Q: What is the target, and where does the binder sit?

A: It is a CHRD domain-containing protein from Cytophagales, possibly just one domain of it. The site combines a helix with neighbouring loops and strands, and the binder is a helical miniprotein of 67 residues. All structures and binding effects here are computed, not measured.

Q: These are the starting sequences.

Target: MKKPMKRFLLLIAGVLMLGFVSSCKEEGPHKDDIVKFSAVINSTPTVPKATSSAQGTGVFEYNKTTRDLKYNITYQNITPTSVNIHMANPAYEAGPMVFALAQNPTGNQVQGTVKLNIEQQTALIVGLMYVNIPTAENIYGEIRGQILADKFEE

Binder: MSERAREIRERYRREMEEAAERGDINRAQKIHVAVAEDPELDDEDRREASRDIVAAWERHERRRERR

Predicted structure:
């Protein structure tokens, strides 16, 4: 003899448990805490304008929970005196340095991690931060690249 | 500043508040680019509009953190 009422109760309980599990997944600080950015670094956006064939790229991971910005910046055809992050408002102007990432670096790569405060996080998120790479010939910057979210063009 | 410029700045501010509410980073960056390129704003109004939208995002982030 089959007990249909117990069968329906088990189905109802299963649905409730599935709903509860779905709710819990939104509380995890996982994929939404990491935001990826990149920079295309060249002379075009420099202020004052520099003439250079140098090129670079930056890749960045920002953890909104820890406020750690992990960076990996590569470049070529340039002899940097330093590698830095600046911010400007509006983004197309020149602005103050907010992070000194390297002084007289060797090789063609600079990597590390910096911690942002709320103002710096806002500047990163809305696109006000840029990589700036000065040289002896271009003390205000030979190449520059805005730090933009990887899905910016979408 | 003209009345037209004030209306444009207020629209950008509201758009940025909506983007911040959703955590929409790509939208926030598009709004900032739109401000920087708006042909109806002069340089001073663009700078003020850029400050408006940055403040809007930051205000929302600070509210979120007080939880």
């Amino acid at each position: 003899m089959k007990k249909p009422m117990k069968r329906f109760l088990l189905l109802i309980a299963g649905v409730l448990m599935l709903g509860f599990v779905s709710s819990c997944k939104e509380e995890g600080p996982h994929k939404d805490d990491i935001v990826k950015f990149s920079a295309v670094i060249n002379s075009t956006p420099t202020v004052p304008k520099a003439t250079s064939s140098a090129q670079g790229t930056g890749v960045f991971e920002y953890n909104k929970t820890t406020r750690d910005l992990k960076y990996n910046i590569t470049y070529q055809n340039i002899t940097p005196t330093s590698v830095n992050i600046h911010m400007a408002n509006p983004a197309y102007e020149a602005g103050p340095m907010v992070f000194a990432l390297a002084q007289n670096p060797t090789g063609n790569q600079v990597q590390g991690t910096v911690k942002l405060n709320i103002e710096q996080q806002t500047a990163l998120i809305v696109g006000l931060m840029y990589v700036n790479i000065p040289t002896a010939e271009n003390i205000y910057g030979e190449i520059r690249g805005q730090i933009l979210a990887d899905k910016f063009e979408e | 500043m003209s009345e037209r410029a004030r209306e444009i700045r207020e629209r950008y501010r509201r758009e940025m508040e909506e983007a911040a509410e959703r955590g929409d980073i790509n939208r926030a960056q598009k709004i900032h680019v739109a401000v920087a390129e708006d042909p109806e704003l002069d340089d001073e109004d663009r700078r003020e509009a850029s400050r408006d939208i940055v403040a809007a995002w930051e205000r929302h982030e600070r509210r979120r953190e007080r939880r």

How do they meet?

A: The binder's third helix lies along the target helix, with binder Trp57 against target Thr122, Ile125 and Val126. Its second helix reaches target Leu128 and the loop around Phe152.

Q: What does Met16Tyr do in the binder's first helix?

A: It is predicted to diminish binding sharply. Both side chains only graze target Val126, but the variant loses contacts between the third helix and target Ile118, Gln121 and Thr122. The bulky ring may disturb how the helices sit together.

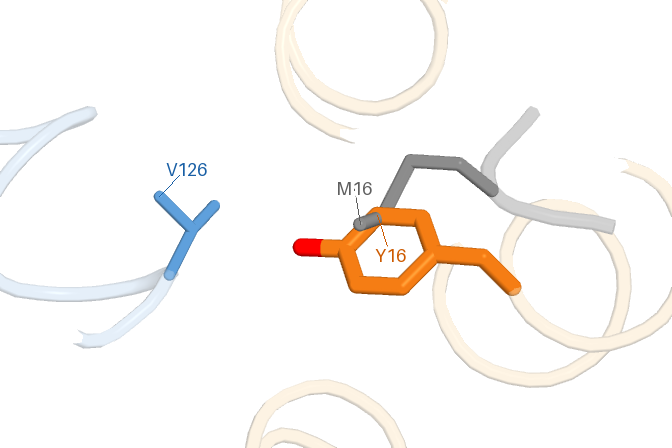
Met16Tyr is shown near target Val126, with the old side chain gray, the new one orange and target residues blue. In every panel, a dashed line is a polar contact in that particular model; the discussion ignores those that don't recur across predictions.

Q: And Arg47Asp, in the third helix?

A: This scores below the starting design. Arginine rests on target Pro90 and forms a salt bridge with target Glu93. Aspartate keeps the proline contact and hydrogen-bonds to target Tyr92, but puts a negative charge near Glu93, a likely source of repulsion.

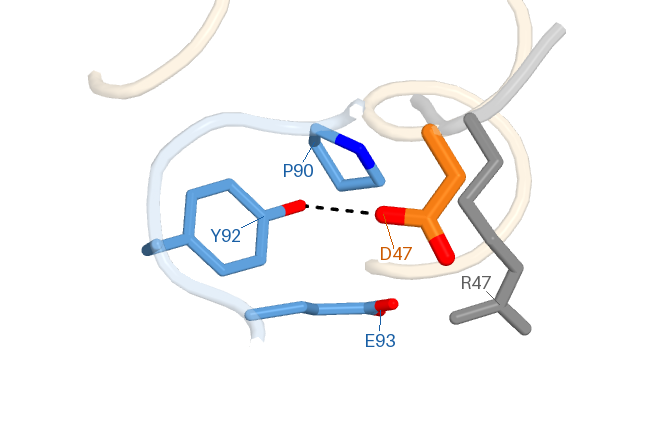
Arg47Asp is shown with target Pro90, Tyr92 and Glu93.

Q: What about His32Gln, in the second helix?

A: It is predicted to boost binding and becomes the best design so far. Histidine contacts only target Leu128, whereas glutamine also reaches Ala91 and Val126. The flexible side chain may fit this surface better than a ring. Binder Lys30 also gains a hydrogen bond to the backbone of target Phe152.

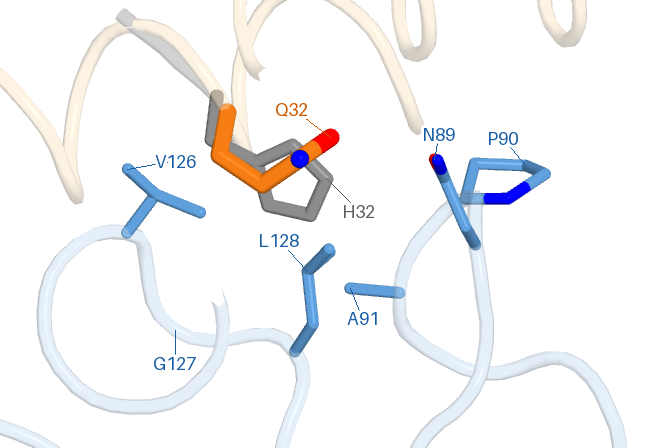
His32Gln is shown with target Asn89, Pro90, Ala91, Val126, Gly127 and Leu128.

Q: With Gln32 in place, how does Ser50Arg fare?

A: It scores about level with the best design so far and is not kept. In the third helix, serine hydrogen-bonds to target Asn89 and touches Pro90. Arginine gives up both to lie against target Leu128, apparently an even trade.

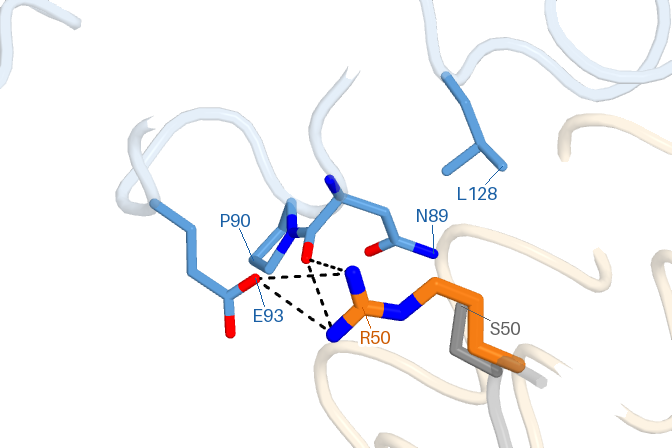
Ser50Arg is shown with target Asn89, Pro90, Glu93 and Leu128.

Q: What happens with Glu58Pro?

A: Predicted binding hardly changes, so glutamate stays. Proline pulls back from target Thr122, and binder Glu61 swaps its hydrogen bond to target Gln121 for a salt bridge with target Lys64. Proline usually strains a helix, but no net cost appears here.

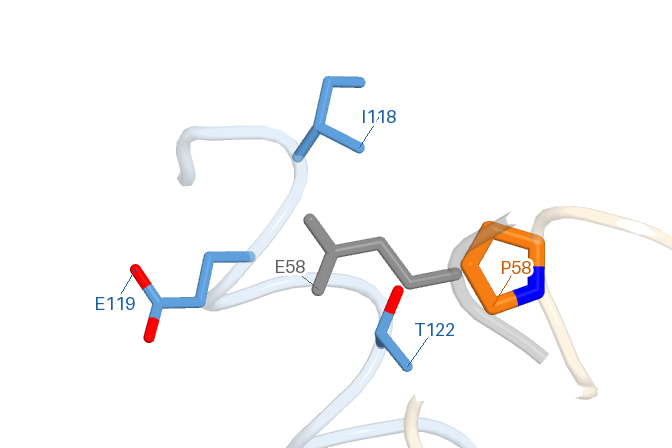
Glu58Pro is shown with target Ile118, Glu119 and Thr122.

Q: And Ala28Gly?

A: The variant scores much the same and is set aside. This second-helix alanine only brushes target Val126, and glycine makes no lasting contact, so the methyl group probably contributes little.

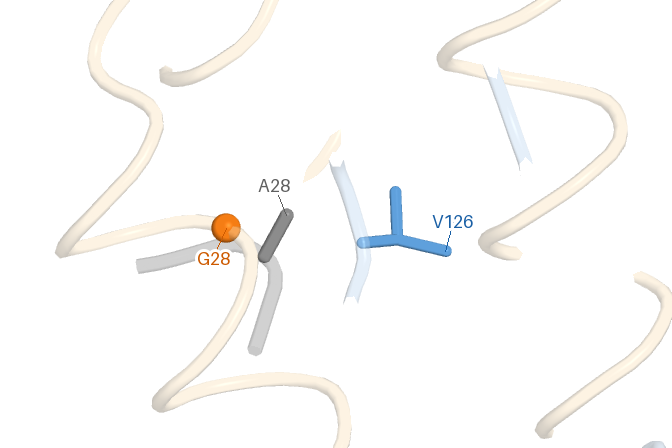
Ala28Gly is shown with target Val126.

Q: What does Val54Thr do?

A: It scores above the best design so far and takes its place. In the third helix, valine sits loosely near target Asn89, Thr122, Val126 and Leu128, while the similarly sized but more polar threonine settles against Leu128.

Elsewhere, binder Met16 meets target Val126, binder Asn26 hydrogen-bonds to the backbone of target Lys151, and binder Arg62 pairs with target Glu119. The benefit may come from this wider adjustment.

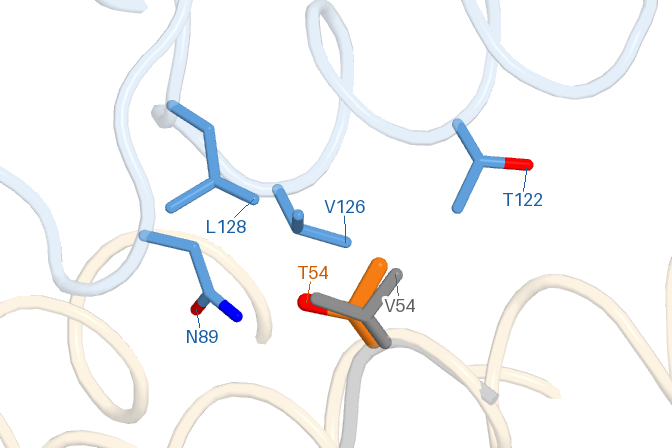
Val54Thr is shown with target Asn89, Thr122, Val126 and Leu128.

Q: On the design carrying His32Gln+Val54Thr, what does Gln29Met do?

A: It scores far below that design. From the second helix, glutamine hydrogen-bonds to the backbone of target Leu124, Ile125 and Ala149. Methionine cannot replace these bonds and lies against target Val35, Phe37, Ile125, Ala149 and Phe152. The binder shifts, and its Gln32 takes over the backbone bonds, yet the new arrangement appears less favorable.

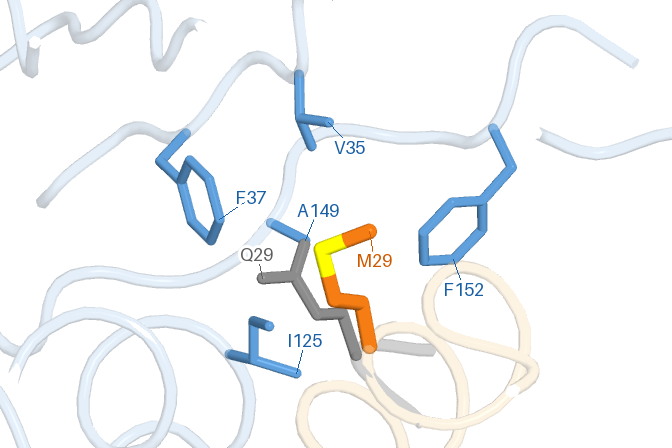
Gln29Met is shown with target Val35, Phe37, Ile125, Ala149 and Phe152, with the old binder laid onto the new pose.

Q: What about Ala55Ile?

A: Predicted binding is essentially unchanged, and alanine stays. Neither residue at this third-helix position holds a contact with the target, so the extra bulk seems to go unused.

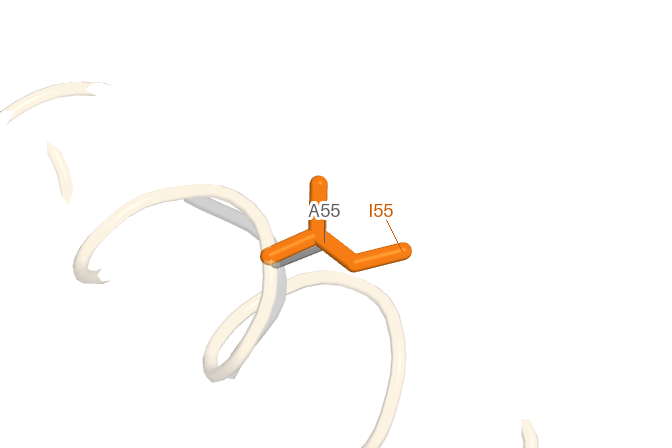
Ala55Ile is shown with no target residue close enough to draw.

Q: How does Lys30Phe fare?

A: It scores about even and is not adopted. Lysine lies against target Phe152 from the second helix. The new ring might be expected to stack there, but it finds no steady partner.

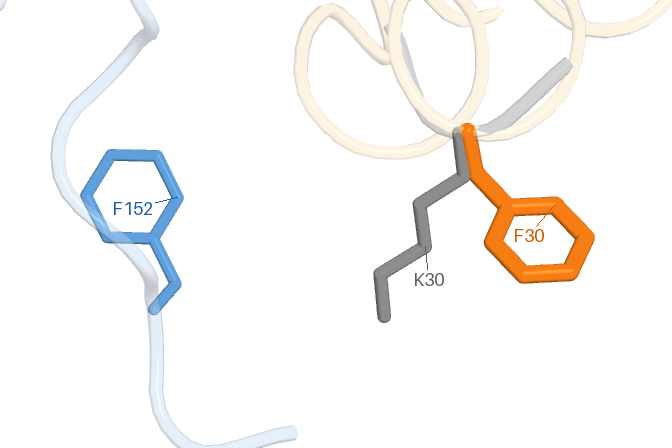
Lys30Phe is shown with target Phe152.

Q: And Arg47Met?

A: There is little predicted effect, so arginine remains. In the best design so far, it touches target Pro90 without the earlier salt bridge, and methionine preserves that contact. This suggests that aspartate suffers more from its negative charge than from the loss of a positive one.

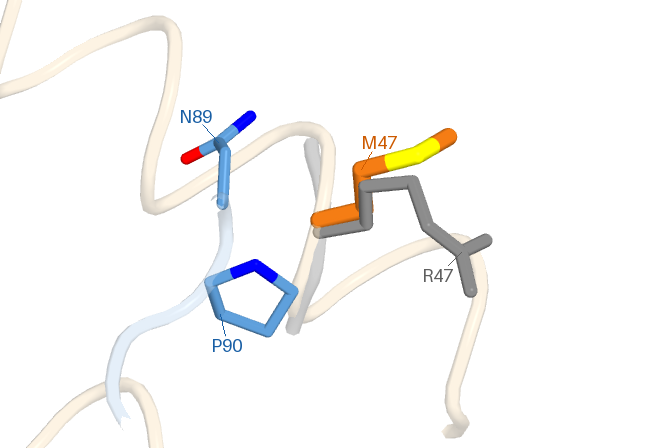
Arg47Met is shown with target Asn89 and Pro90.

Q: What happens with Gln29Leu?

A: It roughly ties with the best design so far, and glutamine is retained. Like methionine, leucine loses the backbone bonds, meets the same largely hydrophobic patch and shifts the binder. Binder Gln32 now bonds to the backbone of target Leu124. Losing glutamine's bonds therefore cannot by itself explain methionine's result, and the contacts leave the difference unresolved.

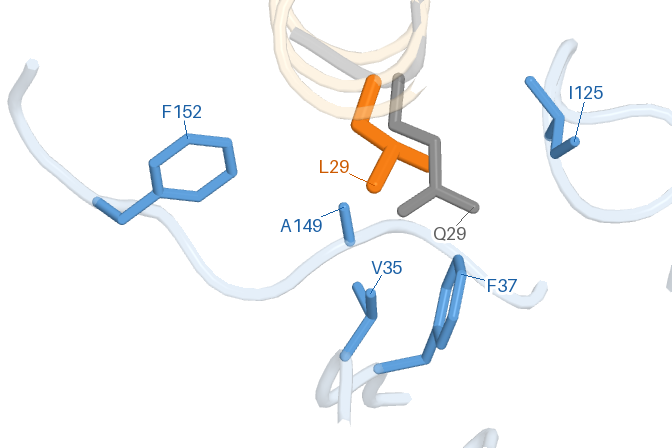
Gln29Leu is shown with target Val35, Phe37, Ile125, Ala149 and Phe152, with the old binder laid onto the new pose.

Q: What does Lys30Arg do?

A: Predicted binding holds about steady, and lysine stays. Arginine keeps the charge but, like phenylalanine, loses touch with target Phe152. That contact appears dispensable.

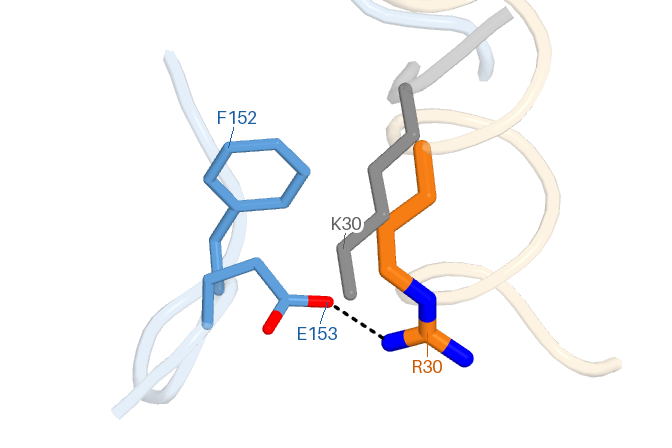
Lys30Arg is shown with target Phe152 and Glu153.

Q: And Glu58Gln?

A: This scores about the same and is not carried forward. Glutamine keeps the contact with target Thr122 and removes a negative charge near target Glu119. Any relief may be offset as binder Met16, Asn26 and Glu61 lose contacts.

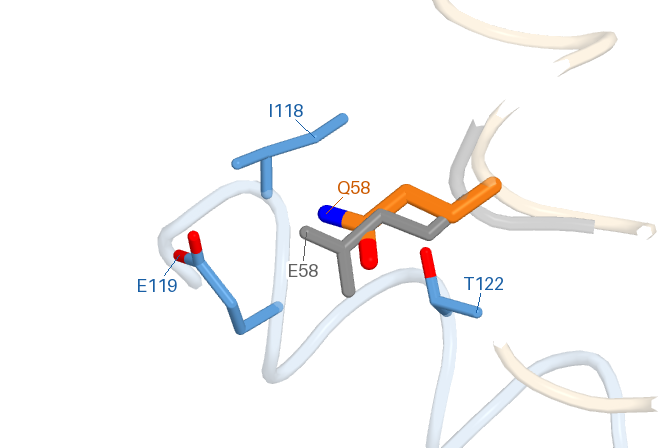
Glu58Gln is shown with target Ile118, Glu119 and Thr122.

Q: How about Thr54Arg?

A: It neither boosts nor diminishes predicted binding appreciably, so threonine remains. Arginine also leans on target Leu128, which suggests that this contact matters more than side-chain size or charge.

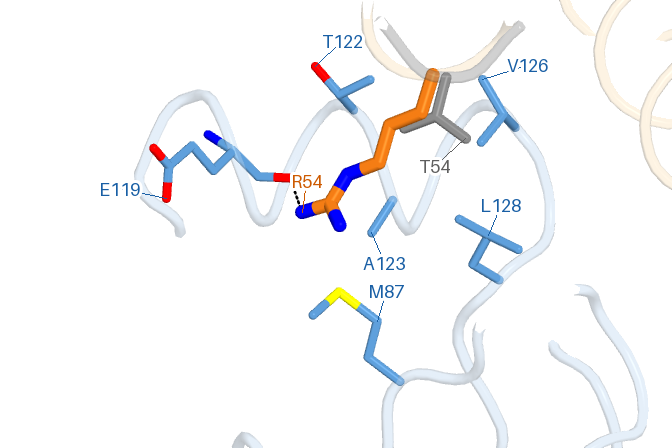
Thr54Arg is shown with target Met87, Glu119, Thr122, Ala123, Val126 and Leu128.

Q: What does Glu65Leu do, near the end of the third helix?

A: The variant scores on a par with the best design so far and is dropped. A salt bridge with target Arg67 gives way to hydrophobic contact with target Ile118, and the two seem comparable in value.

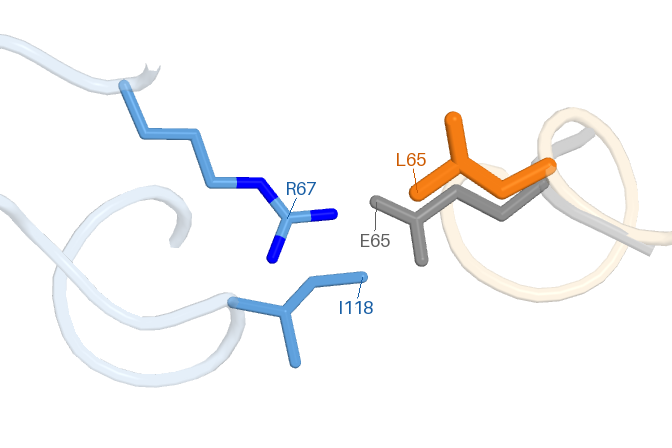
Glu65Leu is shown with target Arg67 and Ile118.

Q: And Asn26Leu, in the second helix?

A: Predicted binding barely moves, and asparagine stays. Leucine loses the hydrogen bond to the backbone of target Lys151 but still touches that residue and adds Phe152, which may compensate.

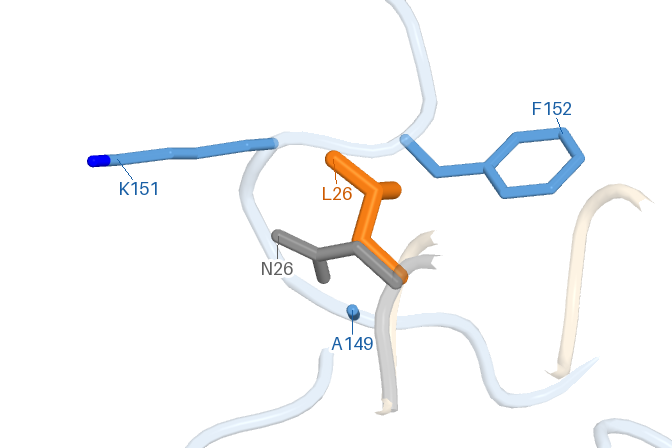
Asn26Leu is shown with target Ala149, Lys151 and Phe152.

Q: Which design is best overall?

A: The one carrying His32Gln+Val54Thr. It scores far above the start, and its interface is predicted with confidence.

Final binder: MSERAREIRERYRREMEEAAERGDINRAQKIQVAVAEDPELDDEDRREASRDITAAWERHERRRERR

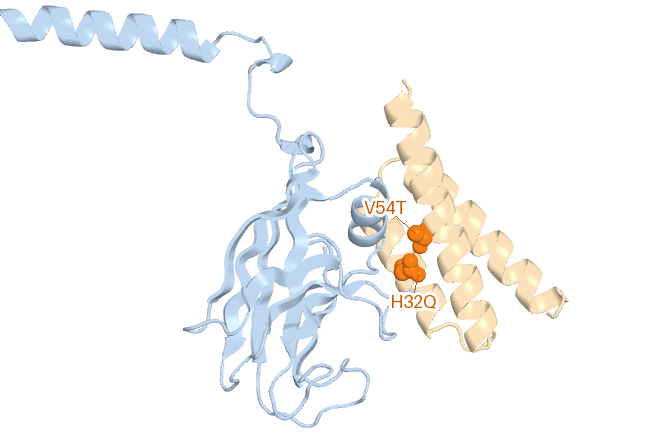
The final complex is shown with the target pale blue, the binder pale orange and the side chains that differ from the start as orange spheres.

Q: What does this target want from a binder?

A: The predictions favor covering the hydrophobic surface around target Ile125, Val126 and Leu128 with a mix of polar and nonpolar side chains. Glutamine suits binder position 32, and threonine or arginine suits 54, each touching Leu128. Binder Gln29 bonds to exposed target backbone, though leucine does about as well in a shifted pose. Binder Ile25 and Trp57 supply hydrophobic contact, but neither is varied, so their importance is inferred.

Binder positions 26, 28, 30, 50, 55, 58 and 65 tolerate the substitutions tried without a clear gain. The predictions argue against tyrosine at 16, methionine at 29 and a negative charge at 47, next to target Glu93.